The target is a bacterial HTH-like domain-containing protein.

Target sequence: MTEKDLGKILKEMHDKAEEGFESTNILLFGIEFAQIILKQNYKSTNIVRASGLHPSYSIELRKGVKLSKFVRPI

Starting antibody Fv, with its heavy chain (HC) and light chain (LC) each numbered sequentially: VH: QVQLVQSGAEVKKPGSSVKVSCKASGGTFRDYAIHWVRQAPGQGLEWMGIIMLRIGLTYYNQRFKGRVTITADESTSTAYMELSSLRSEDTAVYYCARTDRDDYNSQYMDVWGQGTLVTVSS VL: DIVMTQTPLSLSVTPGQPASISCRSSQSLLNSAGTNVLHWYLQKPGQSPQLLIYEASNRASGVPDRFSGSGSGTDFTLKISRVEAEDVGVYYCMQGFELPPTFGQGTKLEIK

Modelled complex:
Amino acid sequence: MTEKDLGKILKEMHDKAEEGFESTNILLFGIEFAQIILKQNYKSTNIVRASGLHPSYSIELRKGVKLSKFVRPI
Amino acid sequence: QVQLVQSGAEVKKPGSSVKVSCKASGGTFRDYAIHWVRQAPGQGLEWMGIIMLRIGLTYYNQRFKGRVTITADESTSTAYMELSSLRSEDTAVYYCARTDRDDYNSQYMDVWGQGTLVTVSS
Amino acid sequence: DIVMTQTPLSLSVTPGQPASISCRSSQSLLNSAGTNVLHWYLQKPGQSPQLLIYEASNRASGVPDRFSGSGSGTDFTLKISRVEAEDVGVYYCMQGFELPPTFGQGTKLEIK
């Protein structure tokens, strides 16, 4: 999977979120795809840019990647 | 030992829809990505789409976008593929296949269903 | 989409002899982690495909060591050191580098 592919998945995950859970789903995405992002040295800013979402979502995505060290989605 | 068991063969008329099931046993269903791949008689393999079950997200091959819907039911460990507006060229064997969550980076399919023949005849 | 091209499309081999199948991609499959995201499947007559080789060179569980994969970037090879009767079928390469995954046309292996 490329940064472009991850951006498309991120956009879909954001758009499918229940109202008020958009940022939560970005965080969840970061947790779920952390191994790909870290292994390939992908940049959260590139992924968010490829998604077409607001650039500030890179902050939540990075938090999700960092959280993957401590948690996994149930 | 993960197994994928698909629903039986179907004969359909043009313009109708078909829904093929793929029941998983063994392992943890939520940790799967389920791919759908078809093979027309005497032809090669064609990837149709994927569902990543833990996050409930789908991605479709643009060739099929608008006609394919992939869903899953976690309570029965079953994935589904529905193909609408059937044509004779949709006659094929339809396979489900698994990628484990830890291998999403590579998307290799290490477990396959037995296949479901769908025949579309006018 | 990435185009995968296999050669030959058909191969007839005497039992016990080696076989070699080539797969070329329209762009590099080497990702930024240094992994070649190219996989090989065998579809035996009347059966579902089965994974043989993942990530260019790793044998899947239960695959005999007479099967080996090699290559990098755009050029990949599947080798069978000694073909057996049970190796008959169609061999497919597939890229998992980007979505959508795409397959080669297949190489039919027969025993002569």

All structures and outcomes here are computed predictions, and none has been tested by experiment.

The HC N105->D variant's predicted affinity probably rises above that of the starting design, and it becomes the incumbent, the design on which the next variant is built. In CDR-H3, the asparagine hydrogen-bonds to target Q40. Aspartate trades that bond for a salt bridge with target K39, keeping the backbone bond to target M1 and the packing against I36. HC Y59 also gains a hydrogen bond to target K8. Placing a negative charge beside a lysine may account for some of the gain in this setting.

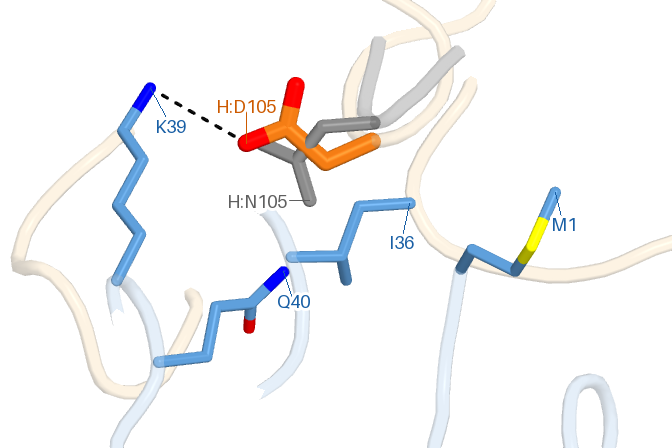
HC N105->D, with the old side chain in gray, the new one in orange and target M1, I36, K39 and Q40 in blue. Dashes in these pictures mark polar contacts in a single prediction; a bond that most other predictions lack is treated as absent in the text.

Evaluated together, HC R54->W and LC L99->Y hurt predicted binding, so the incumbent stands. In CDR-H2, tryptophan hydrogen-bonds to target E32 but gives up the arginine's packing and hydrogen bond with target P73. In CDR-L3, tyrosine keeps the leucine's contacts with target D5 and adds M1. HC Y104 gains packing, while HC M52 and I55 lose contacts with target I9, F33 and M13. Those hydrophobic losses may explain the drop, but neither mutation can be blamed alone.

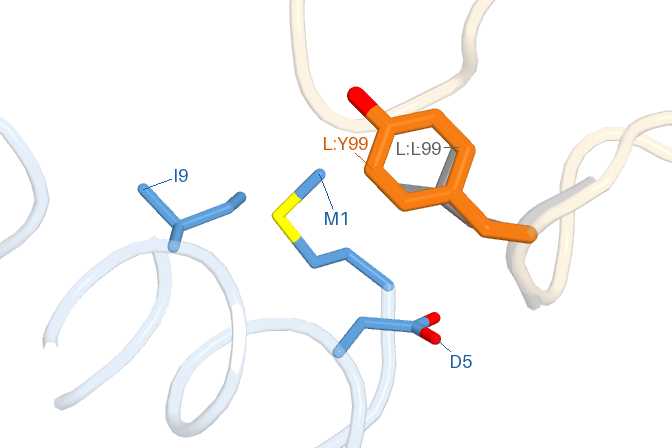
LC L99->Y with target M1, D5 and I9.

Taken alone, HC Y104->I is predicted to bind about as tightly as the incumbent, and it is not kept. This CDR-H3 tyrosine only grazes target M1, E32, F33 and I36, whereas isoleucine settles against I36. Elsewhere, HC R54 gains a salt bridge to target E32 but nears the like-charged R72, and HC Y59 loses its hydrogen bond.

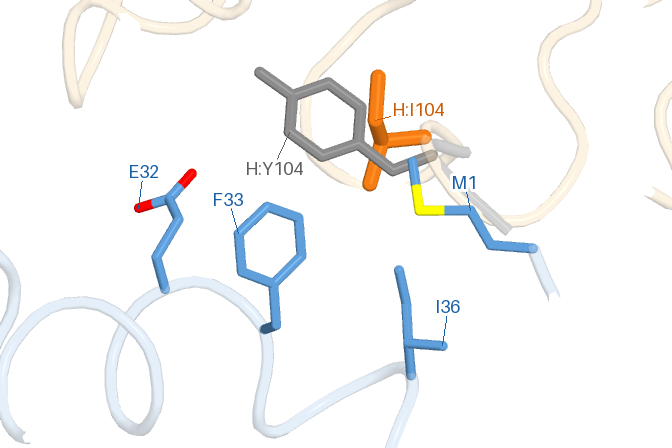
HC Y104->I among target M1, E32, F33 and I36.

The model suggests that HC Y104->F with LC E98->L leaves affinity lower than before, and both are dropped. Each original residue makes only glancing contact, the CDR-L3 glutamate with target M1, T2 and D5. Both mutations remove polar groups, but the variant cannot be placed reliably on the target, so contacts offer no explanation.

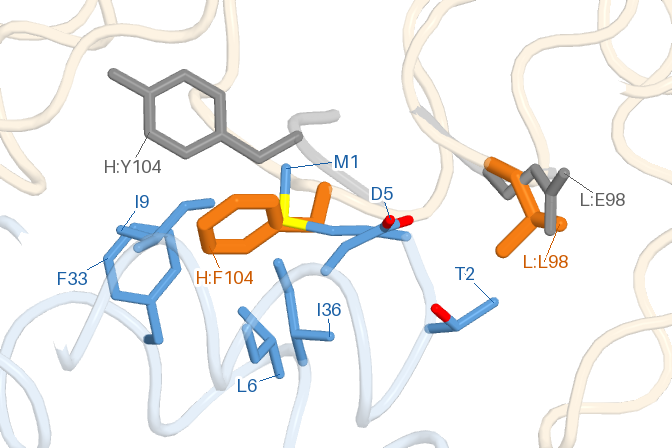
HC Y104->F and LC E98->L laid onto the incumbent's pose, near target M1, T2, D5, F33 and I36.

Here HC Y59->K with HC D102->E keeps predicted binding steady, and the incumbent stays. In CDR-H2, the tyrosine's packing and hydrogen bond with target K8 give way to a salt bridge between lysine and target E12. In CDR-H3, either acid merely brushes target Q35. One useful interaction may simply be replacing another.

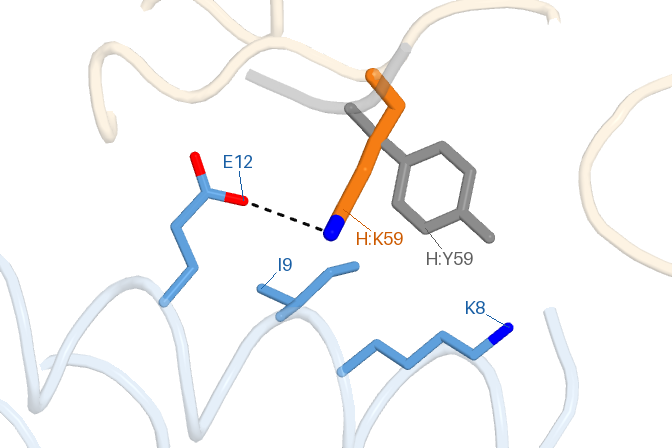
HC Y59->K beside target K8, I9 and E12.

With LC A33->R and LC L99->M, predicted affinity sinks far below the incumbent's, and the pair is discarded. The CDR-L1 alanine lies against target K39 and Q40, and the leucine against target D5. A bulky positive arginine beside K39 could bring crowding and repulsion. That remains a guess, since two residues change and the variant's binding geometry is uncertain.

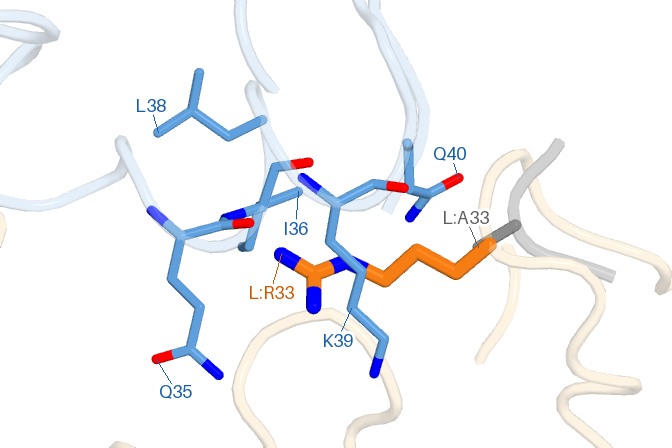
LC A33->R laid onto the incumbent's pose, near target Q35, I36, L38, K39 and Q40.

The CDR-H2 pair HC I55->R and HC T58->Y neither helps nor hurts computed binding, and it is not carried forward. Arginine keeps the isoleucine's contact with target M13 but exchanges E32 and F33 for L28. Tyrosine rests against target E12, to which the threonine hydrogen-bonds. Nearby, HC L57 picks up target I9 and F33, which may make up for the lost packing.

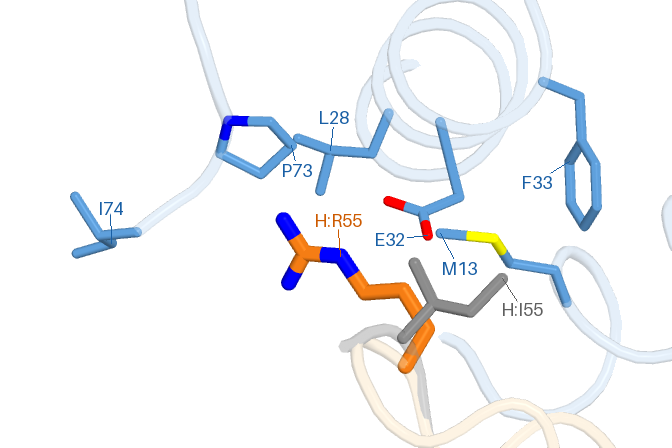
HC I55->R with target M13, L28, E32 and F33.

On its own, HC Y104->R is expected to bind about as tightly as the incumbent, which remains in place. Where tyrosine makes only light contact, arginine forms a salt bridge with target E32 and a hydrogen bond to its backbone. However, HC R101 stops packing against that glutamate, so the two arginines may be competing for one partner.

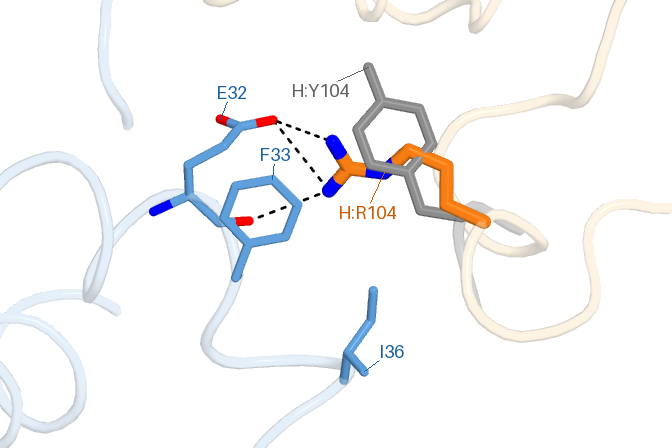
HC Y104->R beside target E32, F33 and I36.

According to the model, HC D105->F leaves affinity far lower than before, so aspartate stays. Aspartate bonds to the backbone of target M1, packs against I36 and pairs with K39, while the phenylalanine variant has no dependable placement. A large aromatic ring plausibly fits poorly at a site that accommodates small polar side chains.

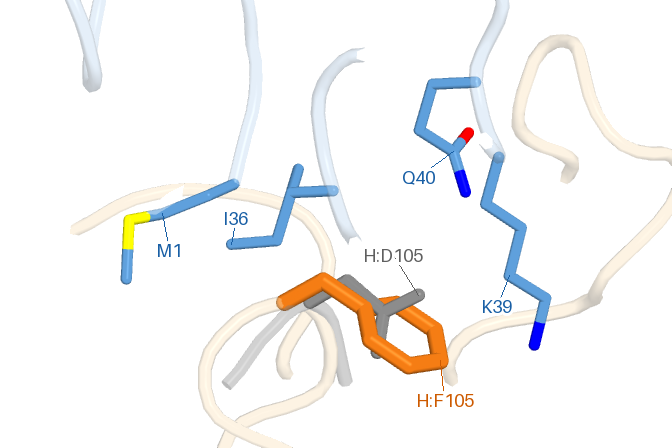
HC D105->F with target M1, I36, K39 and Q40.

Here HC R30->G with HC M52->F raises predicted binding greatly, and this variant becomes the incumbent. In CDR-H1, glycine gives up the arginine's hydrogen bond to the backbone of target I74. In CDR-H2, phenylalanine keeps the methionine's packing against target I9 and F33 and also reaches M1. Around it, HC R54 gains contact with target I74, HC L57 with target I9, and the HC I55 backbone with target K16, though HC Y59 loses its hydrogen bond. The rigid ring may fill the hydrophobic patch better, or glycine may let the loops settle closer. Their contributions cannot be separated.

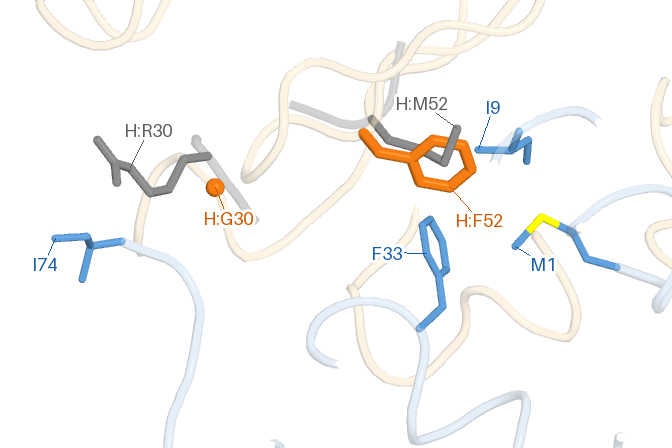
HC M52->F and HC R30->G with target M1, I9, F33 and I74.

The LC N31->D variant's modelled affinity probably stays level with the incumbent's, and asparagine is retained. Both CDR-L1 residues pack against target Q40, and the similarly shaped aspartate adds a hydrogen bond to it. Such a bond can be worth little, because both partners must give up bonds to water to form it.

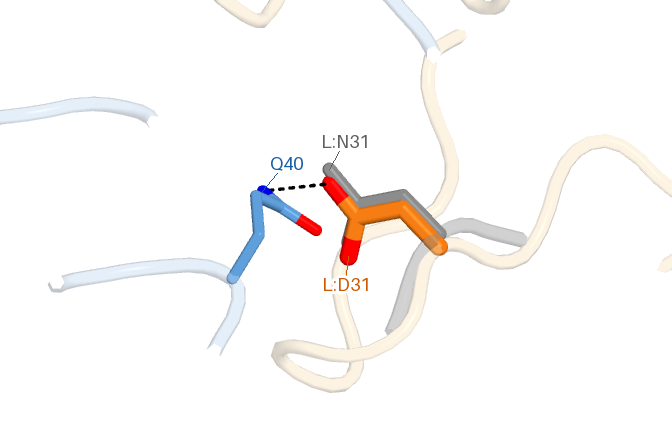
LC N31->D beside target Q40.

LC F97->L neither helps nor hurts predicted binding, and it is set aside. Leucine loses the ring's packing against target T2 but preserves the backbone-to-backbone hydrogen bond with target M1. This suggests that the main chain matters more than the ring at this CDR-L3 position.

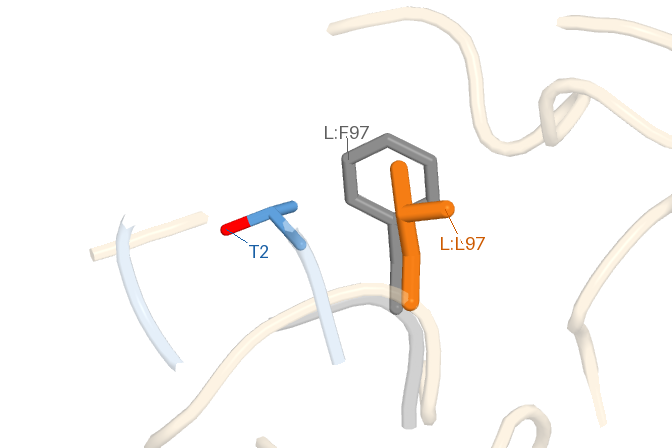
LC F97->L next to target T2.

By itself, LC N31->T is predicted to bind less tightly than the incumbent, and it is dropped. Like aspartate, threonine keeps the packing against target Q40 and adds a hydrogen bond, but now the neighbouring LC S32 loses the bond from its backbone to Q40. Threonine branches close to the main chain and may disturb the loop in a way that asparagine and aspartate do not.

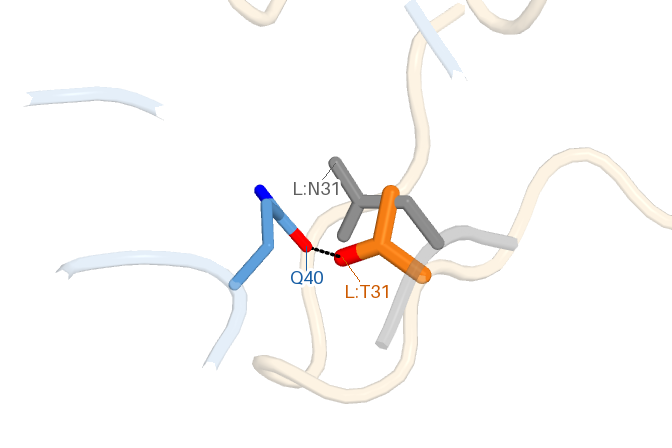
LC N31->T beside target Q40.

The model suggests that HC D102->L leaves affinity where it was, so the incumbent holds. The aspartate's backbone hydrogen-bonds to target Q35 in the incumbent, whereas leucine packs against Q35. With such different side chains faring alike, this position seems to have little need for a charge.

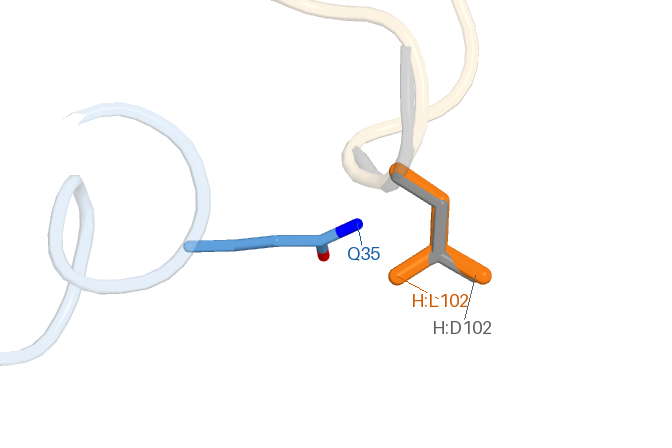
HC D102->L next to target Q35.

Here HC D105->T with HC Q107->K keeps computed binding steady, and neither is adopted. Threonine retains the backbone bond to target M1 but loses the aspartate's contacts with I36, K39 and Q40, and LC A33 loses contacts too. At HC 107, either residue only skims target M1. The contacts do not explain the level result. The salt bridge may be dispensable in this background if the residue stays small and polar, or the lysine may compensate in some unseen way.

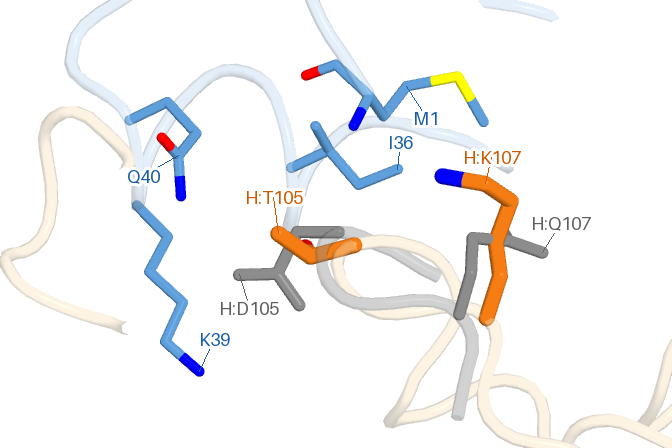
HC D105->T and HC Q107->K with target M1, I36, K39 and Q40.

The LC S32->N variant's predicted affinity probably rises above the incumbent's, and the mutation is kept. The CDR-L1 serine hydrogen-bonds to both the backbone and the side chain of target Q40. Asparagine preserves the bonds that involve either backbone and replaces the bond between side chains with packing, while LC A33 loses its own backbone bond to Q40. The larger amide may fit more closely against the glutamine.

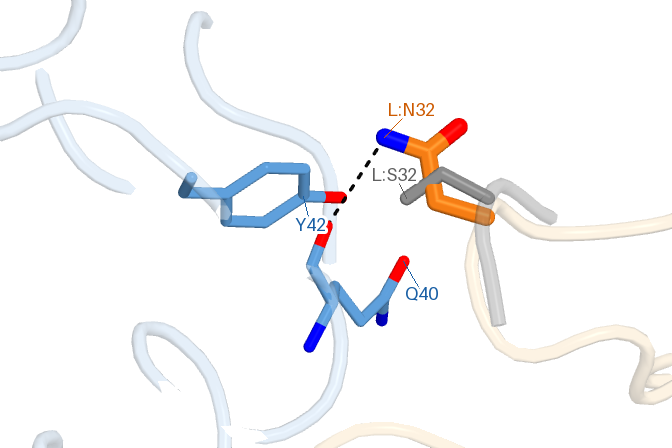
LC S32->N with target Q40 and Y42.

This last variant is the best overall. It carries HC R30->G, HC M52->F, HC N105->D and LC S32->N, has a confidently modelled interface, and is predicted to bind far better than the start.

Final sequence: VH: QVQLVQSGAEVKKPGSSVKVSCKASGGTFGDYAIHWVRQAPGQGLEWMGIIFLRIGLTYYNQRFKGRVTITADESTSTAYMELSSLRSEDTAVYYCARTDRDDYDSQYMDVWGQGTLVTVSS VL: DIVMTQTPLSLSVTPGQPASISCRSSQSLLNNAGTNVLHWYLQKPGQSPQLLIYEASNRASGVPDRFSGSGSGTDFTLKISRVEAEDVGVYYCMQGFELPPTFGQGTKLEIK

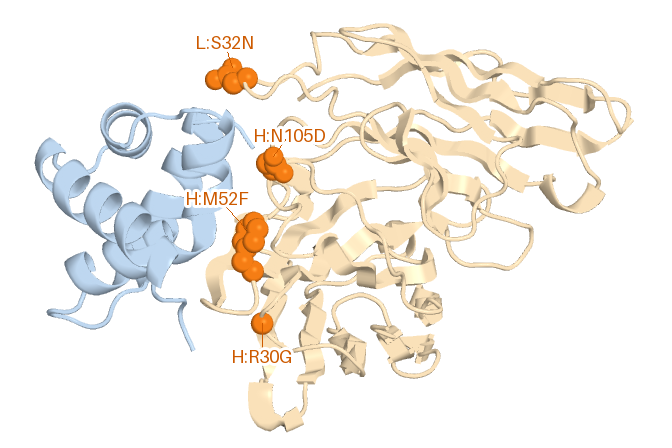
The whole final complex, with the target in pale blue, the binder in pale orange and the side chains that differ from the start as orange spheres.

Against this target, the predictions favor hydrophobic CDR-H2 side chains, HC F52, I55 and L57, over the patch formed by target M1, I9, M13 and F33. The largest gain comes with phenylalanine at HC 52 and glycine at HC 30 together. Beside that patch, HC R54 holds target P73 and I74. Near target I36, K39 and Q40, the predictions favor compact polar residues: aspartate at HC 105, asparagine at LC 32, and asparagine or aspartate at LC 31. LC 97 and LC 99 secure target M1 and D5 through backbone hydrogen bonds, with either phenylalanine or leucine serving at LC 97. HC 102 and HC 104 tolerate quite different side chains without benefit.

The predictions argue against a bulky aromatic at HC 105 and threonine at LC 31. They also disfavor three pairs whose members are not tested singly: HC R54->W with LC L99->Y, HC Y104->F with LC E98->L, and especially LC A33->R with LC L99->M.